# Reading a nanobody interface with a DUF1330 protein

The target is a DUF1330 domain-containing protein from an unclassified Sphingobium, possibly just one domain of it. The site spans a helical surface around target E19, E21 and H25, a short loop, and a strand from I34 to I39.

Target sequence: MTIYIVSAMDKHDERLYAEYEADAHATFAGHDDIEILAISDHVRAIEGEPPGQRMVLIRAADEAAFDRWYHSPAYQAAKAKRLAASHARFTVMLD

Starting nanobody: QVQLVESGGGLVQAGGSLRLSCAASGFSSNINMMAWYRQAPGKEREWVAAITNSVGLIKYADSVKGRFTISRDNAKNTVYLQMNSLKPEDTAVYYCYVLDKREYWGQGTQVTVSA

A model of the two together, with the target as the first chain:
């Protein structure tokens, strides 16, 4: 069953975050069942408060597909850079 | 309308060189990341090289380091892949990739390296 993952964060180290982006992009090879639907550094609130400076929306074919990618050694290594370069607001699954 | 137009593919002998280009149009802001992927027949698509907008960060797959060079011309929103010392195992369809608000893929350009 298709699922969606939404992340919100504030970047504070642009160079290290760019390293994460390059590393994370490389991890999508072989994971055709994961797709970036939207990504923005300019989040505008229509109602309420913006949840963060940057948001990412990902679609996965199912939770197993997301888990295989998210817990892969390559992505976990990339994720360490993201967590060092930004303040994570949330990462949530909409199923 | 967003378009990615690849060019520069073709047939070349082993040891030769090719330069791929991908012209990106229809983007309203600086493109966040541009990259090259390739897919050989019967194989999974693999990442080749990427270049980010910020600080000019460049990364290569181990299989192409020292032989391939990625570059971009920001004024033209064009990314290049200079491929030197080509080997038969570099034979593949090469795809341009752009990440900006979402991911975009080119149609692909065939590179064939004969022994």
């Amino acid at each position: 069953m298709t699922i969606y993952i939404v992340s919100a964060m504030d970047k504070h180290d642009e160079r290290l975050y760019a390293e994460y982006e390059a590393d994370a992009h490389a991890t999508f090879a072989g994971h055709d069942d994961i797709e970036i639907l939207a990504i923005s550094d300019h989040v505008r609130a229509i109602e309420g408060e913006p949840p963060g400076q940057r948001m990412v929306l990902i679609r996965a074919a199912d939770e197993a597909a997301f888990d295989r990618w998210y817990h892969s050694p390559a992505y976990q290594a990339a994720k360490a850079k993201r967590l060092a370069a930004s303040h994570a607001r949330f990462t949530v699954m909409l199923d | 309308q967003v378009q990615l137009v690849e060019s520069g593919g073709g047939l070349v002998q082993a040891g030769g060189s090719l330069r791929l280009s991908c012209a990106a149009s229809g983007f309203s802001s600086n493109i966040n990341m541009m990259a090259w992927y390739r897919q050989a027949p019967g194989k999974e698509r693999e990442w080749v090289a990427a270049i980010t907008n910020s600080v000019g960060l460049i990364k290569y797959a181990d299989s192409v380091k020292g032989r391939f060079t990625i570059s971009r011309d920001n004024a033209k929103n064009t990314v290049y892949l200079q491929m030197n010392s080509l080997k038969p195992e570099d034979t593949a369809v090469y795809y341009c990739y752009v990440l900006d608000k979402r991911e975009y893929w080119g149609q692909g350009t065939q590179v064939t390296v004969s022994a």

Every structure and every effect on binding here comes from computation, not experiment. Numbering is sequential along each chain, rather than by an antibody scheme. Mutations are always in the binder, and each trial is compared with the parent, the best design so far.

## Trial 1

Q: Do N to D at position 32 and K to R at position 101 make the binder stickier?

A: Yes, it is predicted to be stickier. In CDR1, D32 trades a hydrogen bond to target E21 for a salt bridge with target R54, despite lying near the target's acidic E21 and D41. In CDR3, R101 keeps the backbone hydrogen bond to target I39. Neither mutation can be credited alone, and both carry forward.

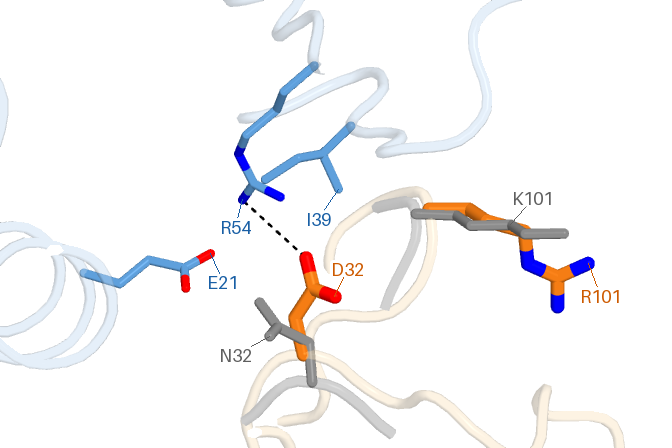
N to D at position 32 and K to R at position 101 near target E21, I39 and R54, with old side chains gray, new ones orange and target residues blue. These views use one predicted model apiece and draw its polar contacts as dashes; a bond that most other predictions lack is treated as absent in the text.

## Trial 2

Q: What is the verdict on T to G at position 52, S to F at position 54 and Y to R at position 97: tighter, looser or the same?

A: Much looser, in prediction, with no reliable pose. The parent's CDR2 residues T52 and S54 make little or no contact, whereas Y97 in CDR3 rests against target H25 and hydrogen-bonds to it. Losing that ring is a plausible cause, though not an isolated one.

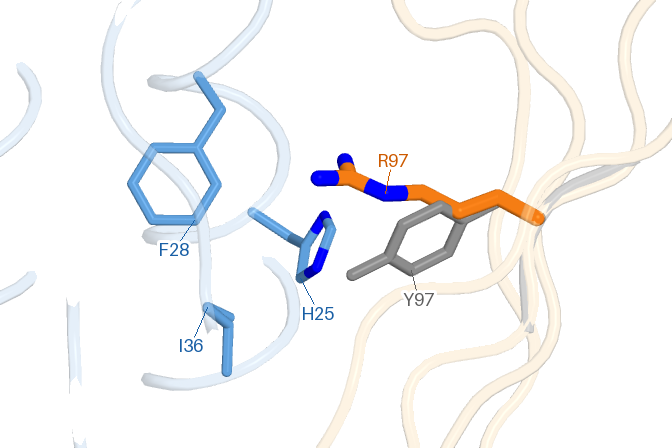
Y to R at position 97, laid onto the parent's pose, with target H25, F28 and I36.

## Trial 3

Q: Is R to F at position 102 positive, negative or null for predicted affinity?

A: Strongly negative, most likely, and no dependable pose emerges. R102 in CDR3 only grazes the target strand from E35 to I39, so its contacts hardly explain this. A flexible, positive side chain may suit the vicinity of acidic E35 better than a rigid ring.

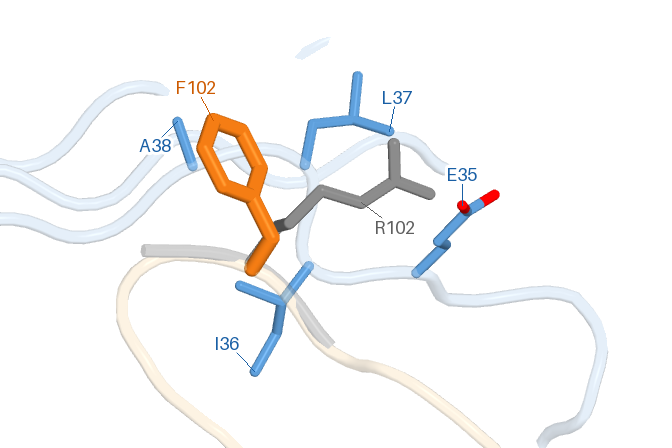
R to F at position 102, overlaid on the parent's pose, with target E35, I36, L37 and A38.

## Trial 4

Q: Do S to G at position 29 and E to Q at position 103 help, hurt or do neither?

A: They are predicted to hurt. Q103 in CDR3 removes a like-charge pairing with target E35 and hydrogen-bonds to the backbone of target I36, though it packs less against that residue. Position 29 makes no lasting contact either way. Glycine might loosen CDR1, but the contacts leave the cause unclear.

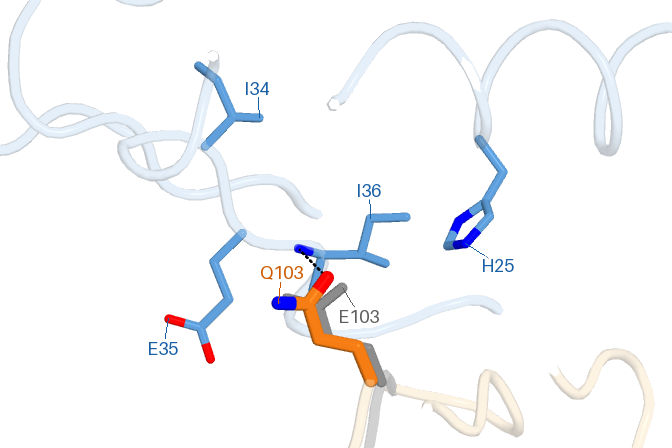
E to Q at position 103 with target H25, I34, E35 and I36.

## Trial 5

Q: Does E to V at position 103 affect binding?

A: It doesn't appear to in the model. Valine sheds the charge beside target E35, but also the packing against target E35 and I36, and binder L99 shifts from I36 toward target E21. Gain and loss may cancel. The parent stays.

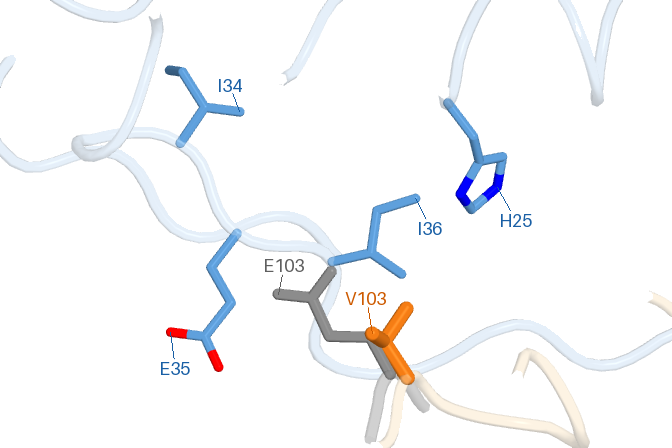
E to V at position 103 with target H25, I34, E35 and I36.

## Trial 6

Q: Does K to Y at position 59 make the binder stickier?

A: No, it is predicted to be far less sticky, with no trustworthy pose. K59 in CDR2 lies against target A22 and forms a salt bridge with target D23. Tyrosine cannot supply that charge, which seems to matter despite the nearby target K81.

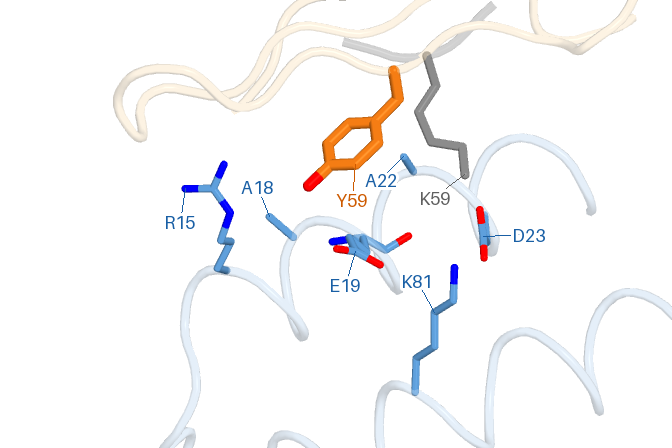
K to Y at position 59 with target R15, A18, E19, A22, D23 and K81.

## Trial 7

Q: With L to W at position 57 and K to E at position 59, is binding tighter, looser or the same?

A: Much looser, by prediction, and the pose is uncertain. L57 in CDR2 fits against target A18 and E19, where tryptophan may be too bulky. Glutamate would also turn the attraction to target D23 into repulsion. Either could be responsible.

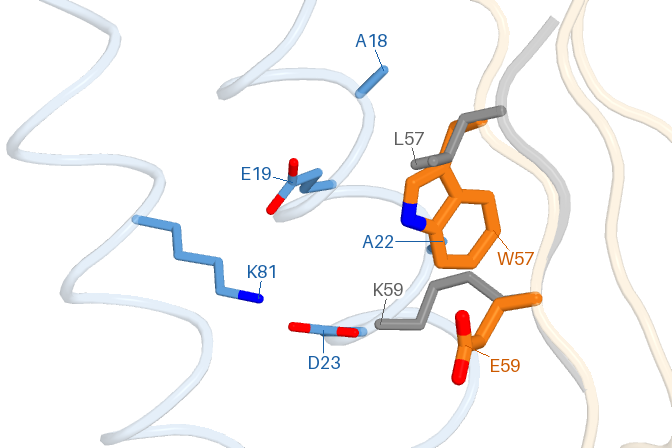
L to W at position 57 and K to E at position 59, placed on the parent's pose, with target A18, E19, A22, D23 and K81.

## Trial 8

Q: How do M to L at position 33, T to V at position 52 and E to Q at position 103 rate for predicted affinity?

A: Positive, most likely. L33 in CDR1 keeps methionine's contacts with target E21 and H25. Where threonine only brushed target A18, nonpolar V52 nestles against A18 and A22. Q103 drops the charge near target E35, keeps its packing and hydrogen-bonds to the backbone of target I36.

Q103 also appears in the weaker trial 4 variant, so the credit belongs to the combination. All three carry forward.

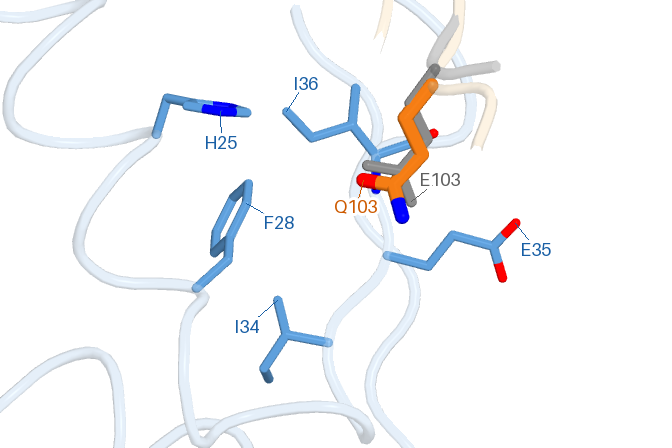
E to Q at position 103 with target H25, F28, I34, E35 and I36.

## Trial 9

Q: Do D to Y at position 32, L to S at position 33 and L to N at position 57 help, hurt or do neither?

A: They are predicted to hurt badly, leaving no credible pose. Although the acid near target E21 goes, polar residues replace the leucines covering target E21, H25, A18 and E19. Lost nonpolar contact is a likely explanation.

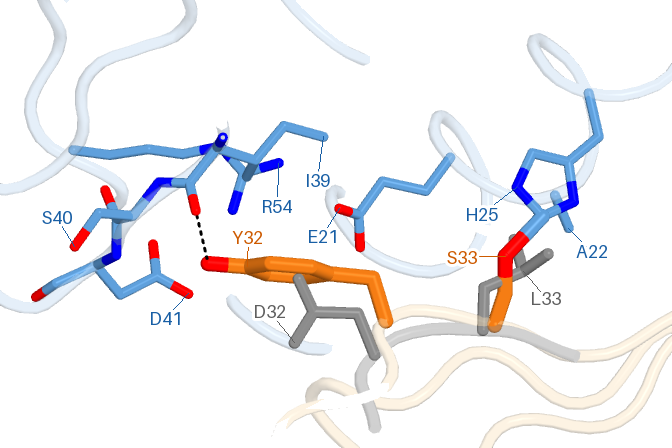
D to Y at position 32 and L to S at position 33 with target E21, A22, H25, I39, S40, D41 and R54.

## Trial 10

Q: Do L to N at position 33, L to M at position 99 and R to Y at position 101 affect binding?

A: They seem to: predicted binding weakens sharply, without a reliable pose. In the parent, L33 covers target H25, L99 in CDR3 meets target I36 and I39, and R101 bonds to the I39 backbone. Helix and strand contacts change together, so the blame cannot be divided.

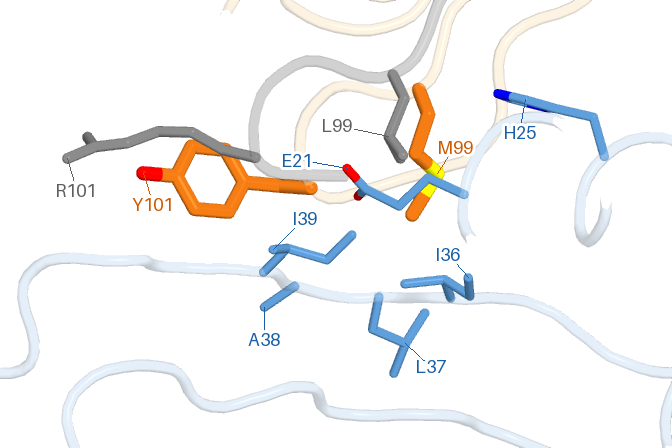
L to M at position 99 and R to Y at position 101 with target E21, H25, I36, L37, A38 and I39.

## Trial 11

Q: Does D to S at position 100 make the binder stickier?

A: Yes, stickier in the model. Neither residue at this CDR3 position makes steady target contact, but binder D32 no longer sits close to target E21. The benefit may be indirect, through loop shape or less negative charge facing an acidic site. S100 carries forward.

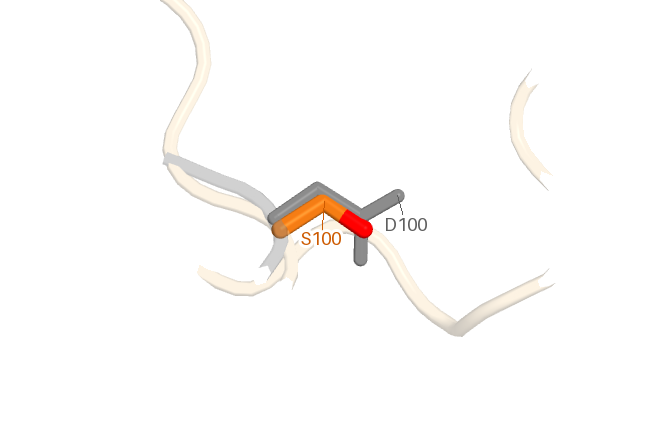
D to S at position 100, with no target residue close enough to draw.

## Trial 12

Q: What is the verdict on L to T at position 99: tighter, looser or the same?

A: Looser, as predicted. Threonine touches target H25 but gives up leucine's contacts with target I36 and I39. That hydrophobic pair appears to favor a longer, nonpolar partner.

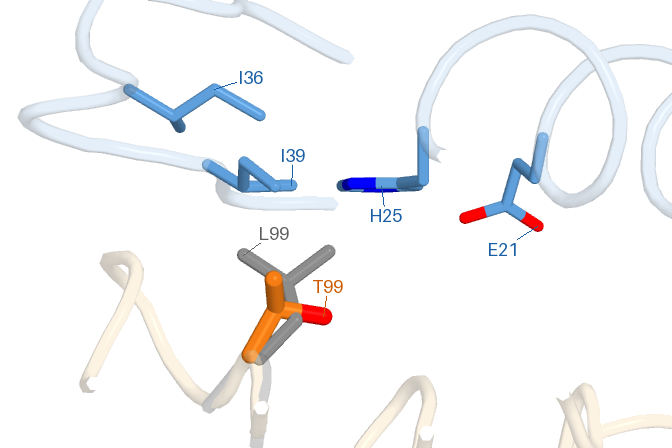
L to T at position 99 with target E21, H25, I36 and I39.

## Trial 13

Q: How do D to N at position 32, V to I at position 52 and R to K at position 101 rate for predicted affinity?

A: Strongly negative, most likely. N32 regains its hydrogen bond to target E21, I52 adds E21 to its contacts with target A18 and A22, and K101 keeps the backbone bond to target I39. These contacts do not explain the drop. Reversing trial 1 may contribute, as may crowding by isoleucine.

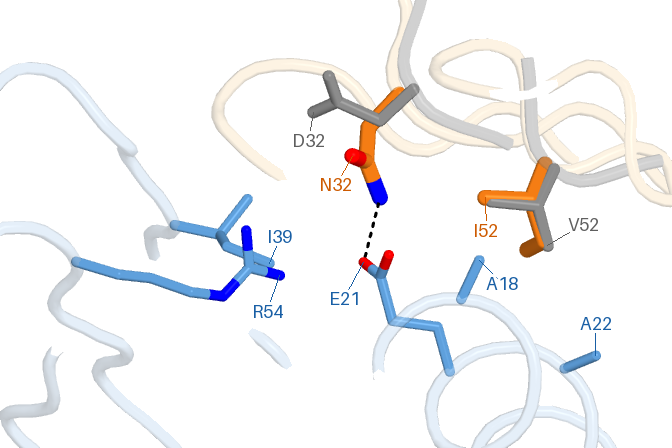
V to I at position 52 and D to N at position 32 with target A18, E21, A22, I39 and R54.

## Trial 14

Q: Do L to N at position 57 and L to Q at position 99 help, hurt or do neither?

A: They are expected to hurt greatly, and no convincing pose remains. Polar amides replace the leucines against target A18 and E19 on the helix and I36 and I39 on the strand, probably weakening hydrophobic contact.

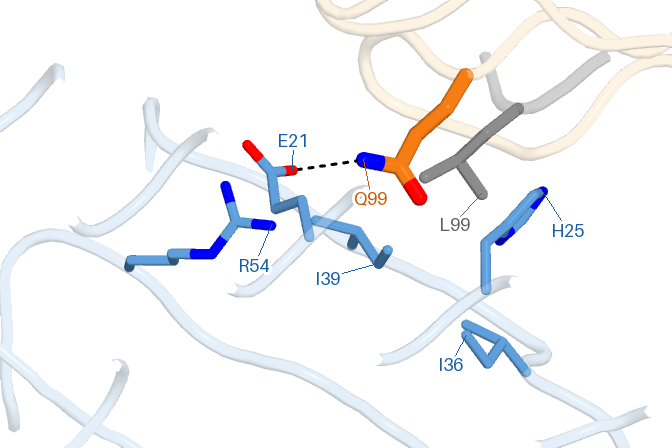
L to Q at position 99 with target E21, H25, I36, I39 and R54.

## Trial 15

Q: Does L to V at position 33 affect binding?

A: It doesn't appear to in the prediction. The shorter valine holds target H25 but releases target E21, which binder V52 picks up, perhaps compensating. The parent keeps L33.

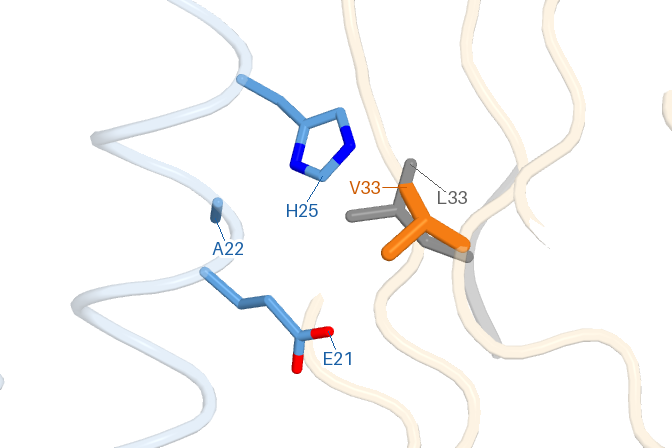
L to V at position 33 with target E21, A22 and H25.

## Trial 16

Q: Does L to S at position 33 make the binder stickier?

A: No, far less sticky in the model. Serine hydrogen-bonds to target H25 but loses the packing against it and E21. Binder Y97 also loses its bond to H25, and binder V55 leaves target R15. Since valine is tolerated, nonpolar cover of H25 seems to be the requirement.

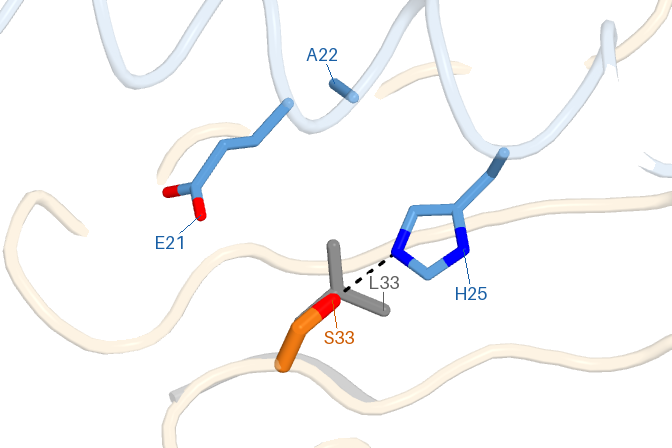
L to S at position 33 with target E21, A22 and H25.

## Trial 17

Q: With Y to D at position 97, is binding tighter, looser or the same?

A: Much looser, by prediction. Aspartate still touches and hydrogen-bonds to target H25. However, binder V52 and K59 lose target A22, K59 loses a salt bridge the parent makes with target E19, and binder D32 again approaches target E21. Tyrosine may help position the wider interface.

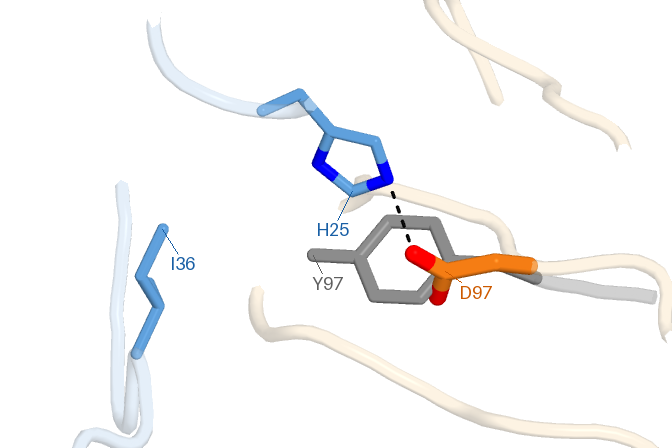
Y to D at position 97 with target H25 and I36.

## Trial 18

Q: How do L to V at position 33, K to S at position 59 and Y to H at position 97 rate for predicted affinity?

A: Strongly negative, most likely. V33 and H97 retain target H25, but S59 forfeits the salt bridges to target E19 and D23. Binder Q103 also loses its bonds to target I36. V33 is neutral alone, which points toward the other mutations.

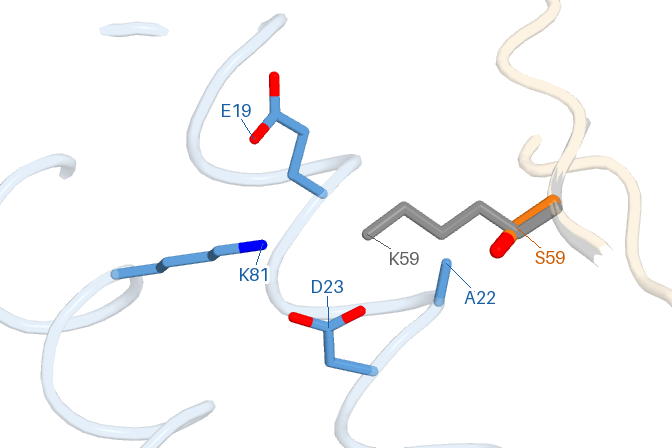
K to S at position 59 with target E19, A22, D23 and K81.

## Trial 19

Q: Does Y to P at position 97 help, hurt or do neither?

A: It is predicted to hurt severely. Proline touches target H25 without hydrogen-bonding to it, and may distort the binder's backbone. Binder Y37 gains contact with H25, but CDR2 loses contacts with target R15, E19 and A22. As with aspartate, merely reaching H25 seems insufficient.

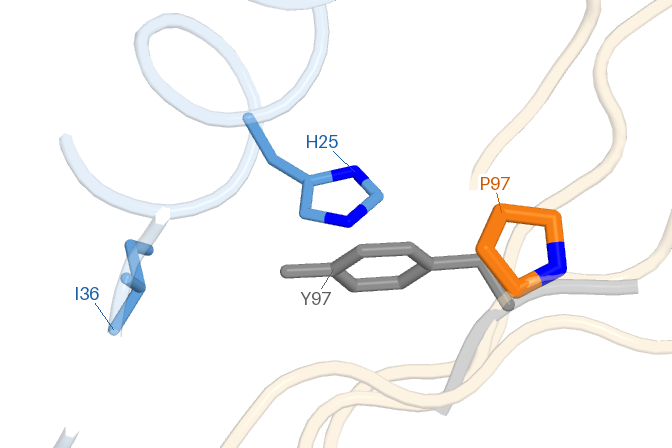
Y to P at position 97 with target H25 and I36.

## What this target wants

The best design comes from trial 11 and carries D32, L33, V52, S100, R101 and Q103. It is predicted to bind far better than the start, with a confidently modelled interface.

Final nanobody: QVQLVESGGGLVQAGGSLRLSCAASGFSSNIDLMAWYRQAPGKEREWVAAIVNSVGLIKYADSVKGRFTISRDNAKNTVYLQMNSLKPEDTAVYYCYVLSRRQYWGQGTQVTVSA

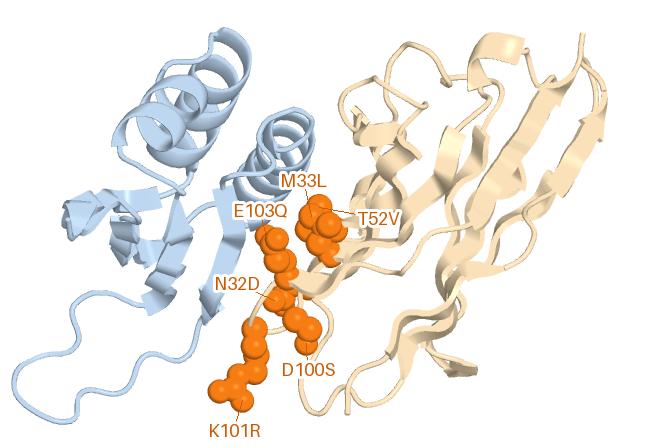
The final complex, with the target pale blue, the binder pale orange and side chains that differ from the start as orange spheres.

On the helix, the predictions favor tyrosine at binder position 97 and a nonpolar residue at 33 against target H25. Binder V52 and L57 cover the surface around target A18, while K59 supplies positive charge for target E19 and D23. Binder Y37, W47 and V55 add contacts but are never varied.

Along the strand, they favor binder L99 against target I36 and I39, and R102, which in the final model forms a salt bridge with target E35. Binder R101 and Q103 hydrogen-bond to the strand's backbone, though their benefit, like that of D32 and V52, is seen only in combinations. Serine is preferred to aspartate at 100.

The predictions argue against polar replacements for the interface leucines, removing the charge at 59 or 102, and replacing Y97. An added hydrogen bond does not by itself signal a better design.